Side-chain variants of a minibinder for D,D-heptose 1,7-bisphosphate phosphatase

A loop tyrosine, directly after a proline, marks the site considered here on bacterial D,D-heptose 1,7-bisphosphate phosphatase. The site consists mostly of loops and also presents valine, leucine, tryptophan and glutamate side chains.

Target sequence: MRAIFLDKDGTLVENVPYNVNPALIELTWQAGQGLQLLKQLGYALIVVTNQPGVARGLFTEGALGPVEHRIAERLAQYGVTLDGFYYCPHSPDGVVGRYAIRCTCRKPMPGMLLRAAREHGIELAQSWMIGDILHDVEAGRRAGCRTVLIDNGNETEWKLSSLRAPHFTAPDLHAAASLIAEADAVQHSGAATT

The binder has 87 residues and meets the target with its second and third helices.

Starting binder sequence: GVKEIIKKLVFYFFLVKRIIRKGLKLVEKGKFDKEEVEELIKQAKEGKQKFHDLMIANPYEVAEKFQEAYLELVRGLRKLREEFAAQ

Folding the sequences together gives this model.
Amino acid sequence: MRAIFLDKDGTLVENVPYNVNPALIELTWQAGQGLQLLKQLGYALIVVTNQPGVARGLFTEGALGPVEHRIAERLAQYGVTLDGFYYCPHSPDGVVGRYAIRCTCRKPMPGMLLRAAREHGIELAQSWMIGDILHDVEAGRRAGCRTVLIDNGNETEWKLSSLRAPHFTAPDLHAAASLIAEADAVQHSGAATT
Amino acid sequence: GVKEIIKKLVFYFFLVKRIIRKGLKLVEKGKFDKEEVEELIKQAKEGKQKFHDLMIANPYEVAEKFQEAYLELVRGLRKLREEFAAQ
Repeated sequence: MRAIFLDKDGTLVENVPYNVNPALIELTWQAGQGLQLLKQLGYALIVVTNQPGVARGLFTEGALGPVEHRIAERLAQYGVTLDGFYYCPHSPDGVVGRYAIRCTCRKPMPGMLLRAAREHGIELAQSWMIGDILHDVEAGRRAGCRTVLIDNGNETEWKLSSLRAPHFTAPDLHAAASLIAEADAVQHSGAATT
Repeated sequence: GVKEIIKKLVFYFFLVKRIIRKGLKLVEKGKFDKEEVEELIKQAKEGKQKFHDLMIANPYEVAEKFQEAYLELVRGLRKLREEFAAQ
């Protein structure tokens, strides 16, 4: 099974700081259309999001359920269903003890992608990570995925390295989906493989 | 203090709204200097970023009160950028 791993804030939905209010969930420009195309290509859609607000005592893990449900409602209007929703509640600078740790699931570490791959039977080398900051690109590359950076102005620290160099850059999810579709067509266009 | 933080948030909210409104009027009238609208978009992005930074640097209960306002700035800036790009 192939998957698209999606960052949430700034990639799938508008980034409202600390937001756990479902009424403030709004899809980013062209997100619904982009995900329609990716589903038509046969990808599973899996959200992977850092939620350090839990570690910082700002809201509980339970507050994320209504957020996930609202995202699902918005995507249903495009005939799109998410196949997974993974979050990291940790931050080493947190105030809630069991979450105030250095973990392997907080991006740019790949733990959420690796867990989803185990639970869903995902072939990571045939999968993509899409996010709007280079930590997302790094998490994807560390997991063995190909990567697309959404260049919407949110990344302010452009320190590239082999793990922070995206395969593609796109202005929105629809453009990202189109690049993935093109890459798929090239990969399968009758080239002899060993 | 909290009062000073709220004053700054209100200041940037209305500043950014004014910049967006000015940009939208220029685009609506048509064929104004593209560099002028580009500068307004840049200024609106900078003001929105300052609003965001104030939200995350201060207590959650203050930030929570301004989440709706922040989303309004996001929507306004998107509308301006889309209408400008359609020119």

Binder helix 2 lies against target Pro17, while helix 3 runs from target Tyr18 past Val16, Leu24, Glu14 and Glu26 to Trp29. Each step mutates the running best, initially the starting binder, and is compared with it. Every structure, and every gain, loss or lack of change, comes from computation rather than measurement.

Step 1 makes L71Q in helix 3, replacing a leucine that rests on target Leu24. Predicted affinity falls sharply. The variant cannot be placed reliably on the target, so its contacts are unknown, but a polar amide is probably a poor partner for the hydrocarbon side chain of Leu24.

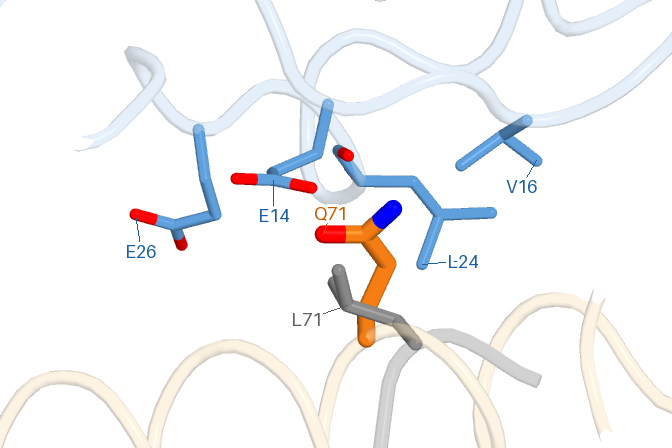
L71Q, with the old side chain in gray, the new one in orange, and target Glu14, Val16, Leu24 and Glu26 in blue. Dashes in these pictures mark polar contacts in a single prediction; the text counts only contacts that most of the models share.

Step 2 combines L71F, R78M and E82I. Binder Leu71 touches target Leu24, Arg78 forms a salt bridge with target Glu26, and Glu82 lies against target Trp29. The result is a large fall in predicted affinity, with no dependable binding arrangement. Aromatic bulk or the removal of two charges could be responsible, but the effects cannot be separated.

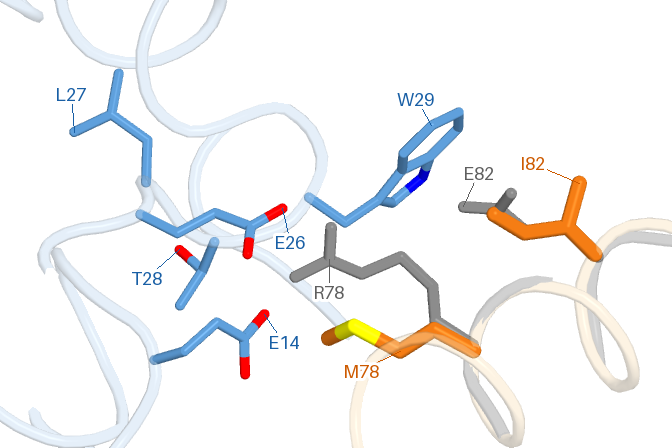
R78M and E82I overlaid on the earlier pose, near target Glu26, Leu27 and Trp29.

Step 3 tries L71M at the same leucine beside target Leu24. Predicted affinity rises, and this variant becomes the running best. Met71 keeps that contact and also reaches target Glu26. Binder Arg75 gains a hydrogen bond to the backbone of target Ala23, while Arg78 loses its salt bridge. A flexible nonpolar chain may fit this space more easily than leucine does.

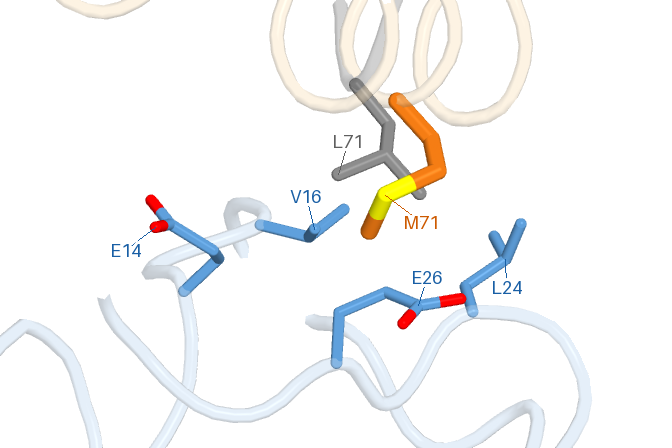
L71M among target Glu14, Val16, Leu24 and Glu26.

In step 4, Y60I replaces a helix 3 tyrosine that contacts target Tyr18 and Leu58. Predicted affinity is essentially unchanged, and the running best keeps tyrosine. Isoleucine touches the same two residues, which suggests that this packing does not require an aromatic ring.

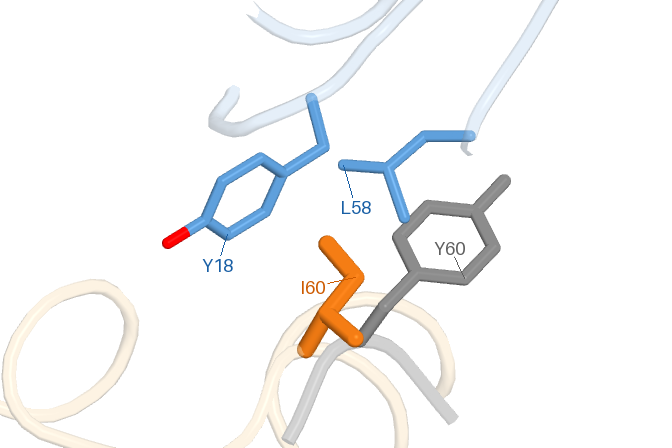
Y60I beside target Tyr18 and Leu58.

Step 5 introduces M55F, V74Y and R75N. Binder Met55 sits on target Pro17 and Val74 on target Glu14, while Arg75 bonds to the backbone of target Ala23 and pairs with Glu26. Predicted affinity falls steeply, and no trustworthy complex emerges. Two added rings may crowd the interface, and asparagine cannot form a salt bridge, but no single mutation can be blamed.

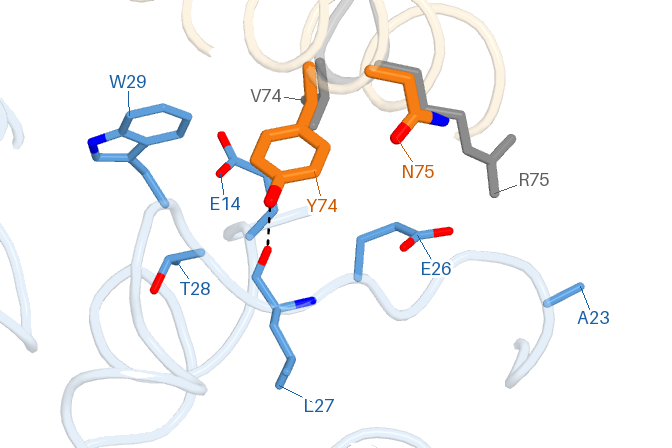
V74Y and R75N near target Glu14, Ala23 and Glu26.

Step 6 makes V74R alone, at the valine touching target Glu14. Here predicted affinity falls a long way, even though Arg74 forms a salt bridge with that glutamate. Binder Lys48 loses its own bridge to Glu14, and contact with target Tyr18 passes from binder Tyr60 and Ala63 to Ile56 and Pro59. The long arginine appears to displace an existing partner and shift the binder.

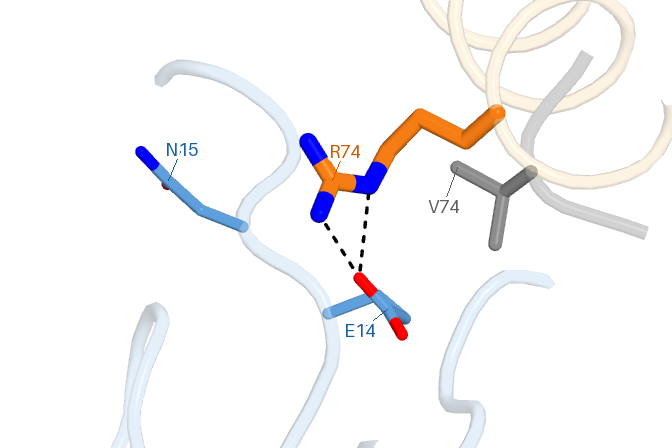
V74R beside target Glu14 and Asn15.

Step 7 tests Q67I in helix 3, where glutamine touches target Val16 and hydrogen-bonds to the backbone of Pro17. Predicted affinity falls. Ile67 contacts target Val16 and Leu24 but cannot make the hydrogen bond. Binder His52 and Met55 also lose contact with Pro17, and His52 loses its bond to target Asn15. The glutamine amide probably helps align this loop with both helices.

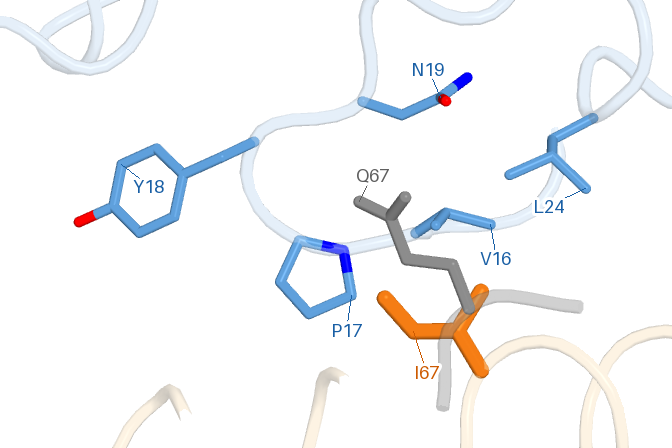
Q67I with target Val16, Pro17 and Leu24.

Step 8 applies M71V to the methionine that touches target Leu24 and Glu26. A large rise in predicted affinity makes this the running best. Val71 contacts target Val16 and Leu24, and binder Val74 and Arg75 now settle against Glu26. The compact nonpolar side chain plausibly lets helix 3 sit closer than leucine or methionine allows.

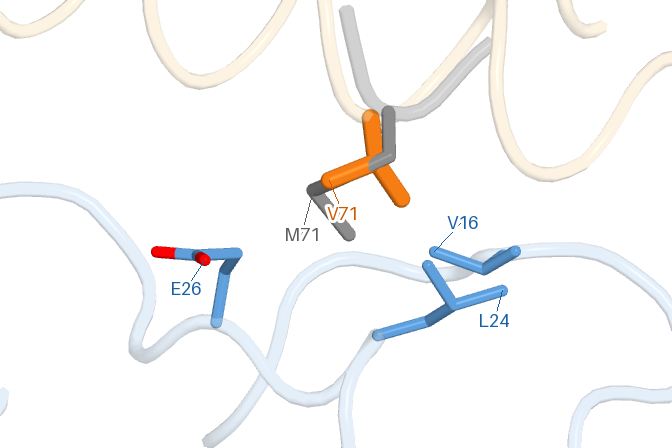
M71V among target Val16, Leu24 and Glu26.

Step 9 groups H52Y, V74K and E82Q. Binder His52 hydrogen-bonds to the side chain and backbone of target Asn15 and touches Pro17, Val74 contacts target Glu14 and Glu26, and Glu82 meets target Trp29. Predicted affinity falls markedly. Tyr52 lacks the backbone bond, Gln82 only grazes Trp29, and Lys74 pairs with Glu14 as binder Lys48 loses its bridge. That exchange resembles step 6, although any of the three mutations may contribute.

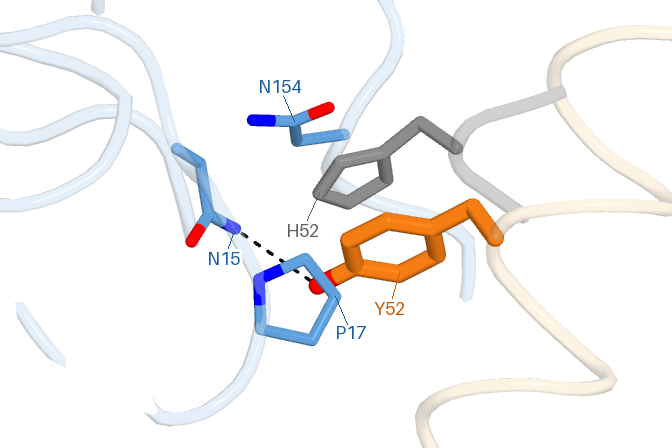
H52Y near target Asn15, Pro17 and Asn154.

Step 10 brings E64I, E68P and V74A into helix 3. Binder Glu64 has no persistent target contact, Glu68 lies on target Leu24, and Val74 touches target Glu14 and Glu26. Predicted affinity rises, and all three mutations enter the running best. Ile64 reaches target Tyr18, Pro68 hardly meets Leu24, and Ala74 retains contact with Glu14. Binder Gln67 adds contact with Leu24, and Tyr60 bonds to the backbone of target Leu58. New nonpolar packing, reduced bulk and less negative charge could each help, but none is isolated.

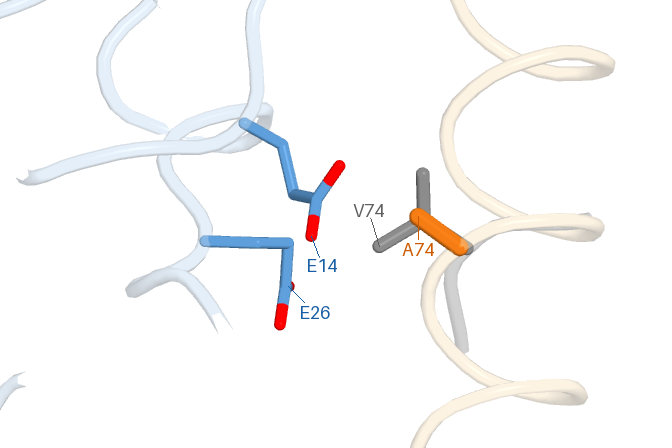
V74A beside target Glu14 and Glu26.

Step 11 combines K48E, Q49V and Y60R. Binder Lys48 pairs with target Glu14, Gln49 touches target Gly153, and Tyr60 contacts target Tyr18 and Leu58. With these changes predicted affinity falls. Glu48 puts a negative charge near Glu14, Val49 makes only marginal contact, and Arg60 bonds to the backbone of target Arg56 but leaves Tyr18. Charge repulsion is a plausible contributor, though its share is unknown.

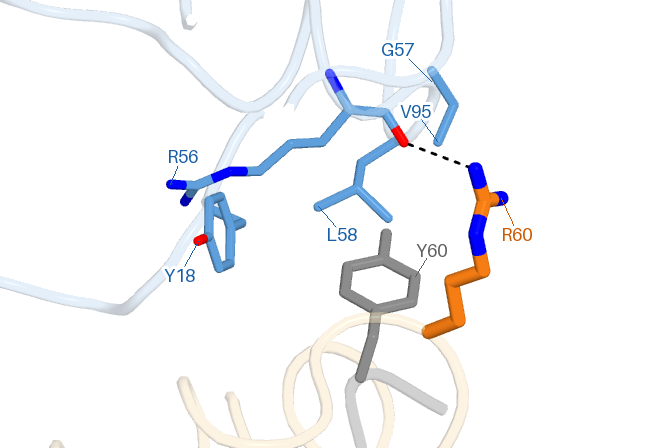
Y60R with target Tyr18, Arg56 and Leu58.

In step 12, I56M alters a helix 2 isoleucine resting on target Pro17. Predicted affinity stays about level, and the mutation is not kept. Methionine touches both Pro17 and target Tyr18, but the cost of ordering a flexible chain may offset the added contact.

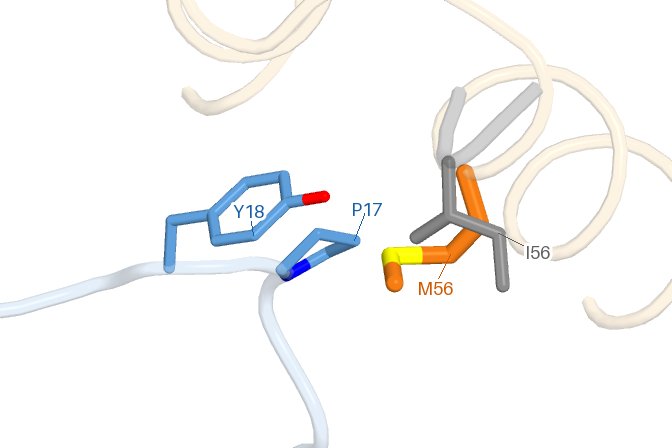
I56M beside target Pro17 and Tyr18.

Step 13 makes Q67A, at the glutamine that contacts target Val16 and Leu24 and bonds to the Pro17 backbone. A fall in predicted affinity follows. Alanine scarcely reaches either side chain, and binder His52 again loses its hold on target Asn15 and Pro17. Since isoleucine and alanine both lack the amide, its hydrogen bond seems to matter beyond simple space filling.

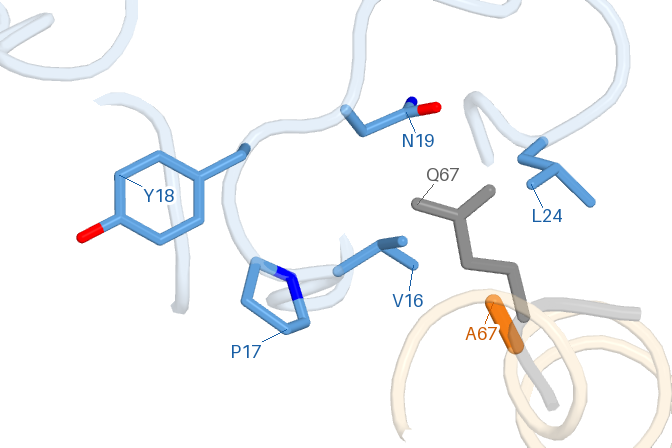
Q67A near target Val16, Pro17 and Leu24.

Step 14 introduces Y60P, where tyrosine lies against target Tyr18 and Leu58 and bonds to the Leu58 backbone. There is no appreciable change in predicted affinity, so the running best stands. Proline keeps both packing contacts without the hydrogen bond. As with isoleucine, a modest nonpolar surface appears sufficient, and proline is often tolerated near the start of a helix.

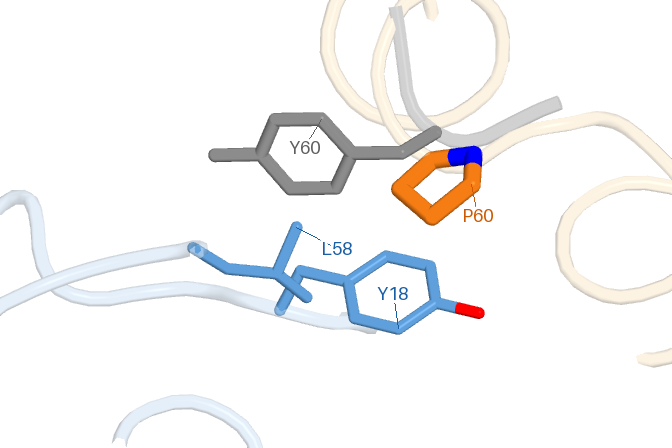
Y60P beside target Tyr18 and Leu58.

Step 15 joins G47A, Q49R and Q67F. Binder Gly47 makes no lasting target contact, Gln49 touches target Gly153, and Gln67 engages target Val16, Pro17 and Leu24. Predicted affinity falls heavily, and the binder's placement becomes uncertain. Loss of the Gln67 amide would be consistent with steps 7 and 13, but the ring's bulk or the other mutations may add to the effect.

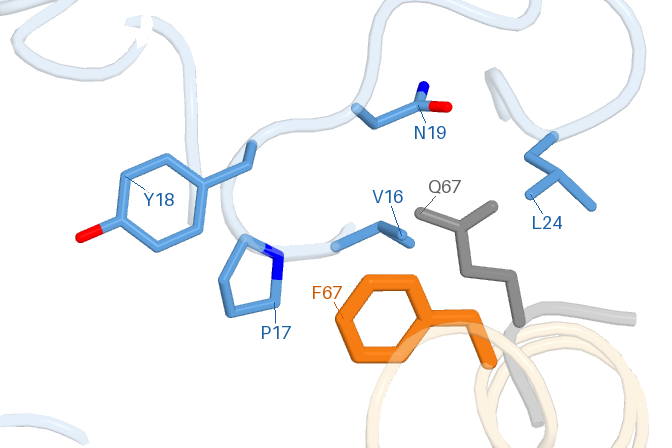
Q67F among target Val16, Pro17, Tyr18, Asn19 and Leu24.

Step 16 tests R75P, replacing an arginine that lies along target Glu26 and forms a salt bridge with it. Predicted affinity falls sharply. Pro75 has no stable target contact, and binder Ile64 and Val71 lose touch with target Tyr18 and Glu26, respectively. Besides removing the charge pair, proline may distort this part of helix 3.

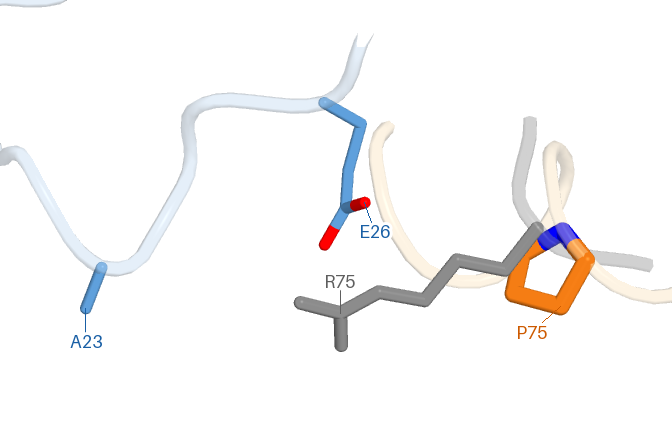
R75P near target Ala23 and Glu26.

Step 17 makes R78W, at a binder arginine that now hydrogen-bonds to the backbone of target Leu27. Predicted affinity holds roughly steady, and arginine is retained. The tryptophan spreads over target Leu27, Thr28 and Trp29, but the backbone bond disappears, as does the bond from binder Tyr60 to target Leu58. Gains and losses may cancel.

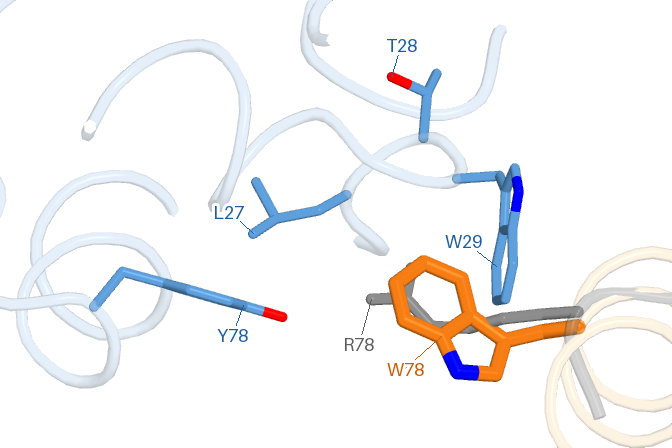
R78W with target Leu27, Thr28, Trp29 and Tyr78.

Step 18 combines Q49Y, I64V and R81Y, whose original residues touch target Gly153, Tyr18 and Trp29, respectively. Predicted affinity falls by a wide margin. The variant has no reliably modelled position on the target, so contacts cannot explain the result or assign it to one mutation.

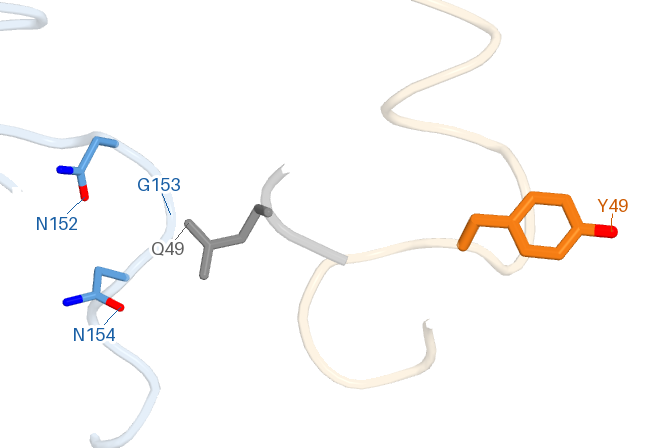
Q49Y overlaid on the earlier pose, beside target Asn152, Gly153 and Asn154.

The best design overall is the variant from step 10. It differs from the start by E64I, E68P, L71V and V74A, has much higher predicted affinity, and forms a confidently modelled interface.

Final binder sequence: GVKEIIKKLVFYFFLVKRIIRKGLKLVEKGKFDKEEVEELIKQAKEGKQKFHDLMIANPYEVAIKFQPAYVELARGLRKLREEFAAQ

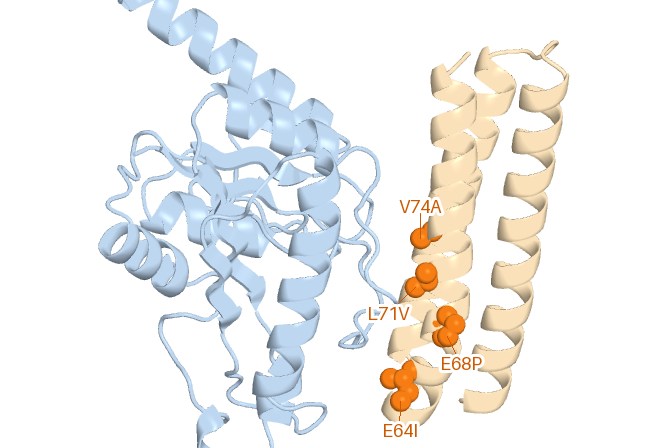
The whole final complex, with the target in pale blue, the binder in pale orange, and side chains that differ from the start as orange spheres.

The predictions favor a compact nonpolar center supported by specific polar contacts. At binder position 71, valine suits target Val16 and Leu24 better than methionine or leucine, while Gln67 supplies a hydrogen bond to the target Pro17 backbone. Binder His52, Met55 and Ile56 cover Pro17, with His52 also bonding to target Asn15, and binder Tyr60, Ala63 and Ile64 meet target Tyr18. The target's Glu14 and Glu26 have positive partners in binder Lys48 and Arg75, and binder position 74 appears best kept small. Toward the edges there is more freedom, as binder position 56 accepts methionine, 60 accepts isoleucine or proline, and 78 accepts tryptophan. The predictions argue against glutamine at 71, loss of the amide at 67, long or bulky residues at 74, proline at 75 and, less certainly, a negative charge facing target Glu14.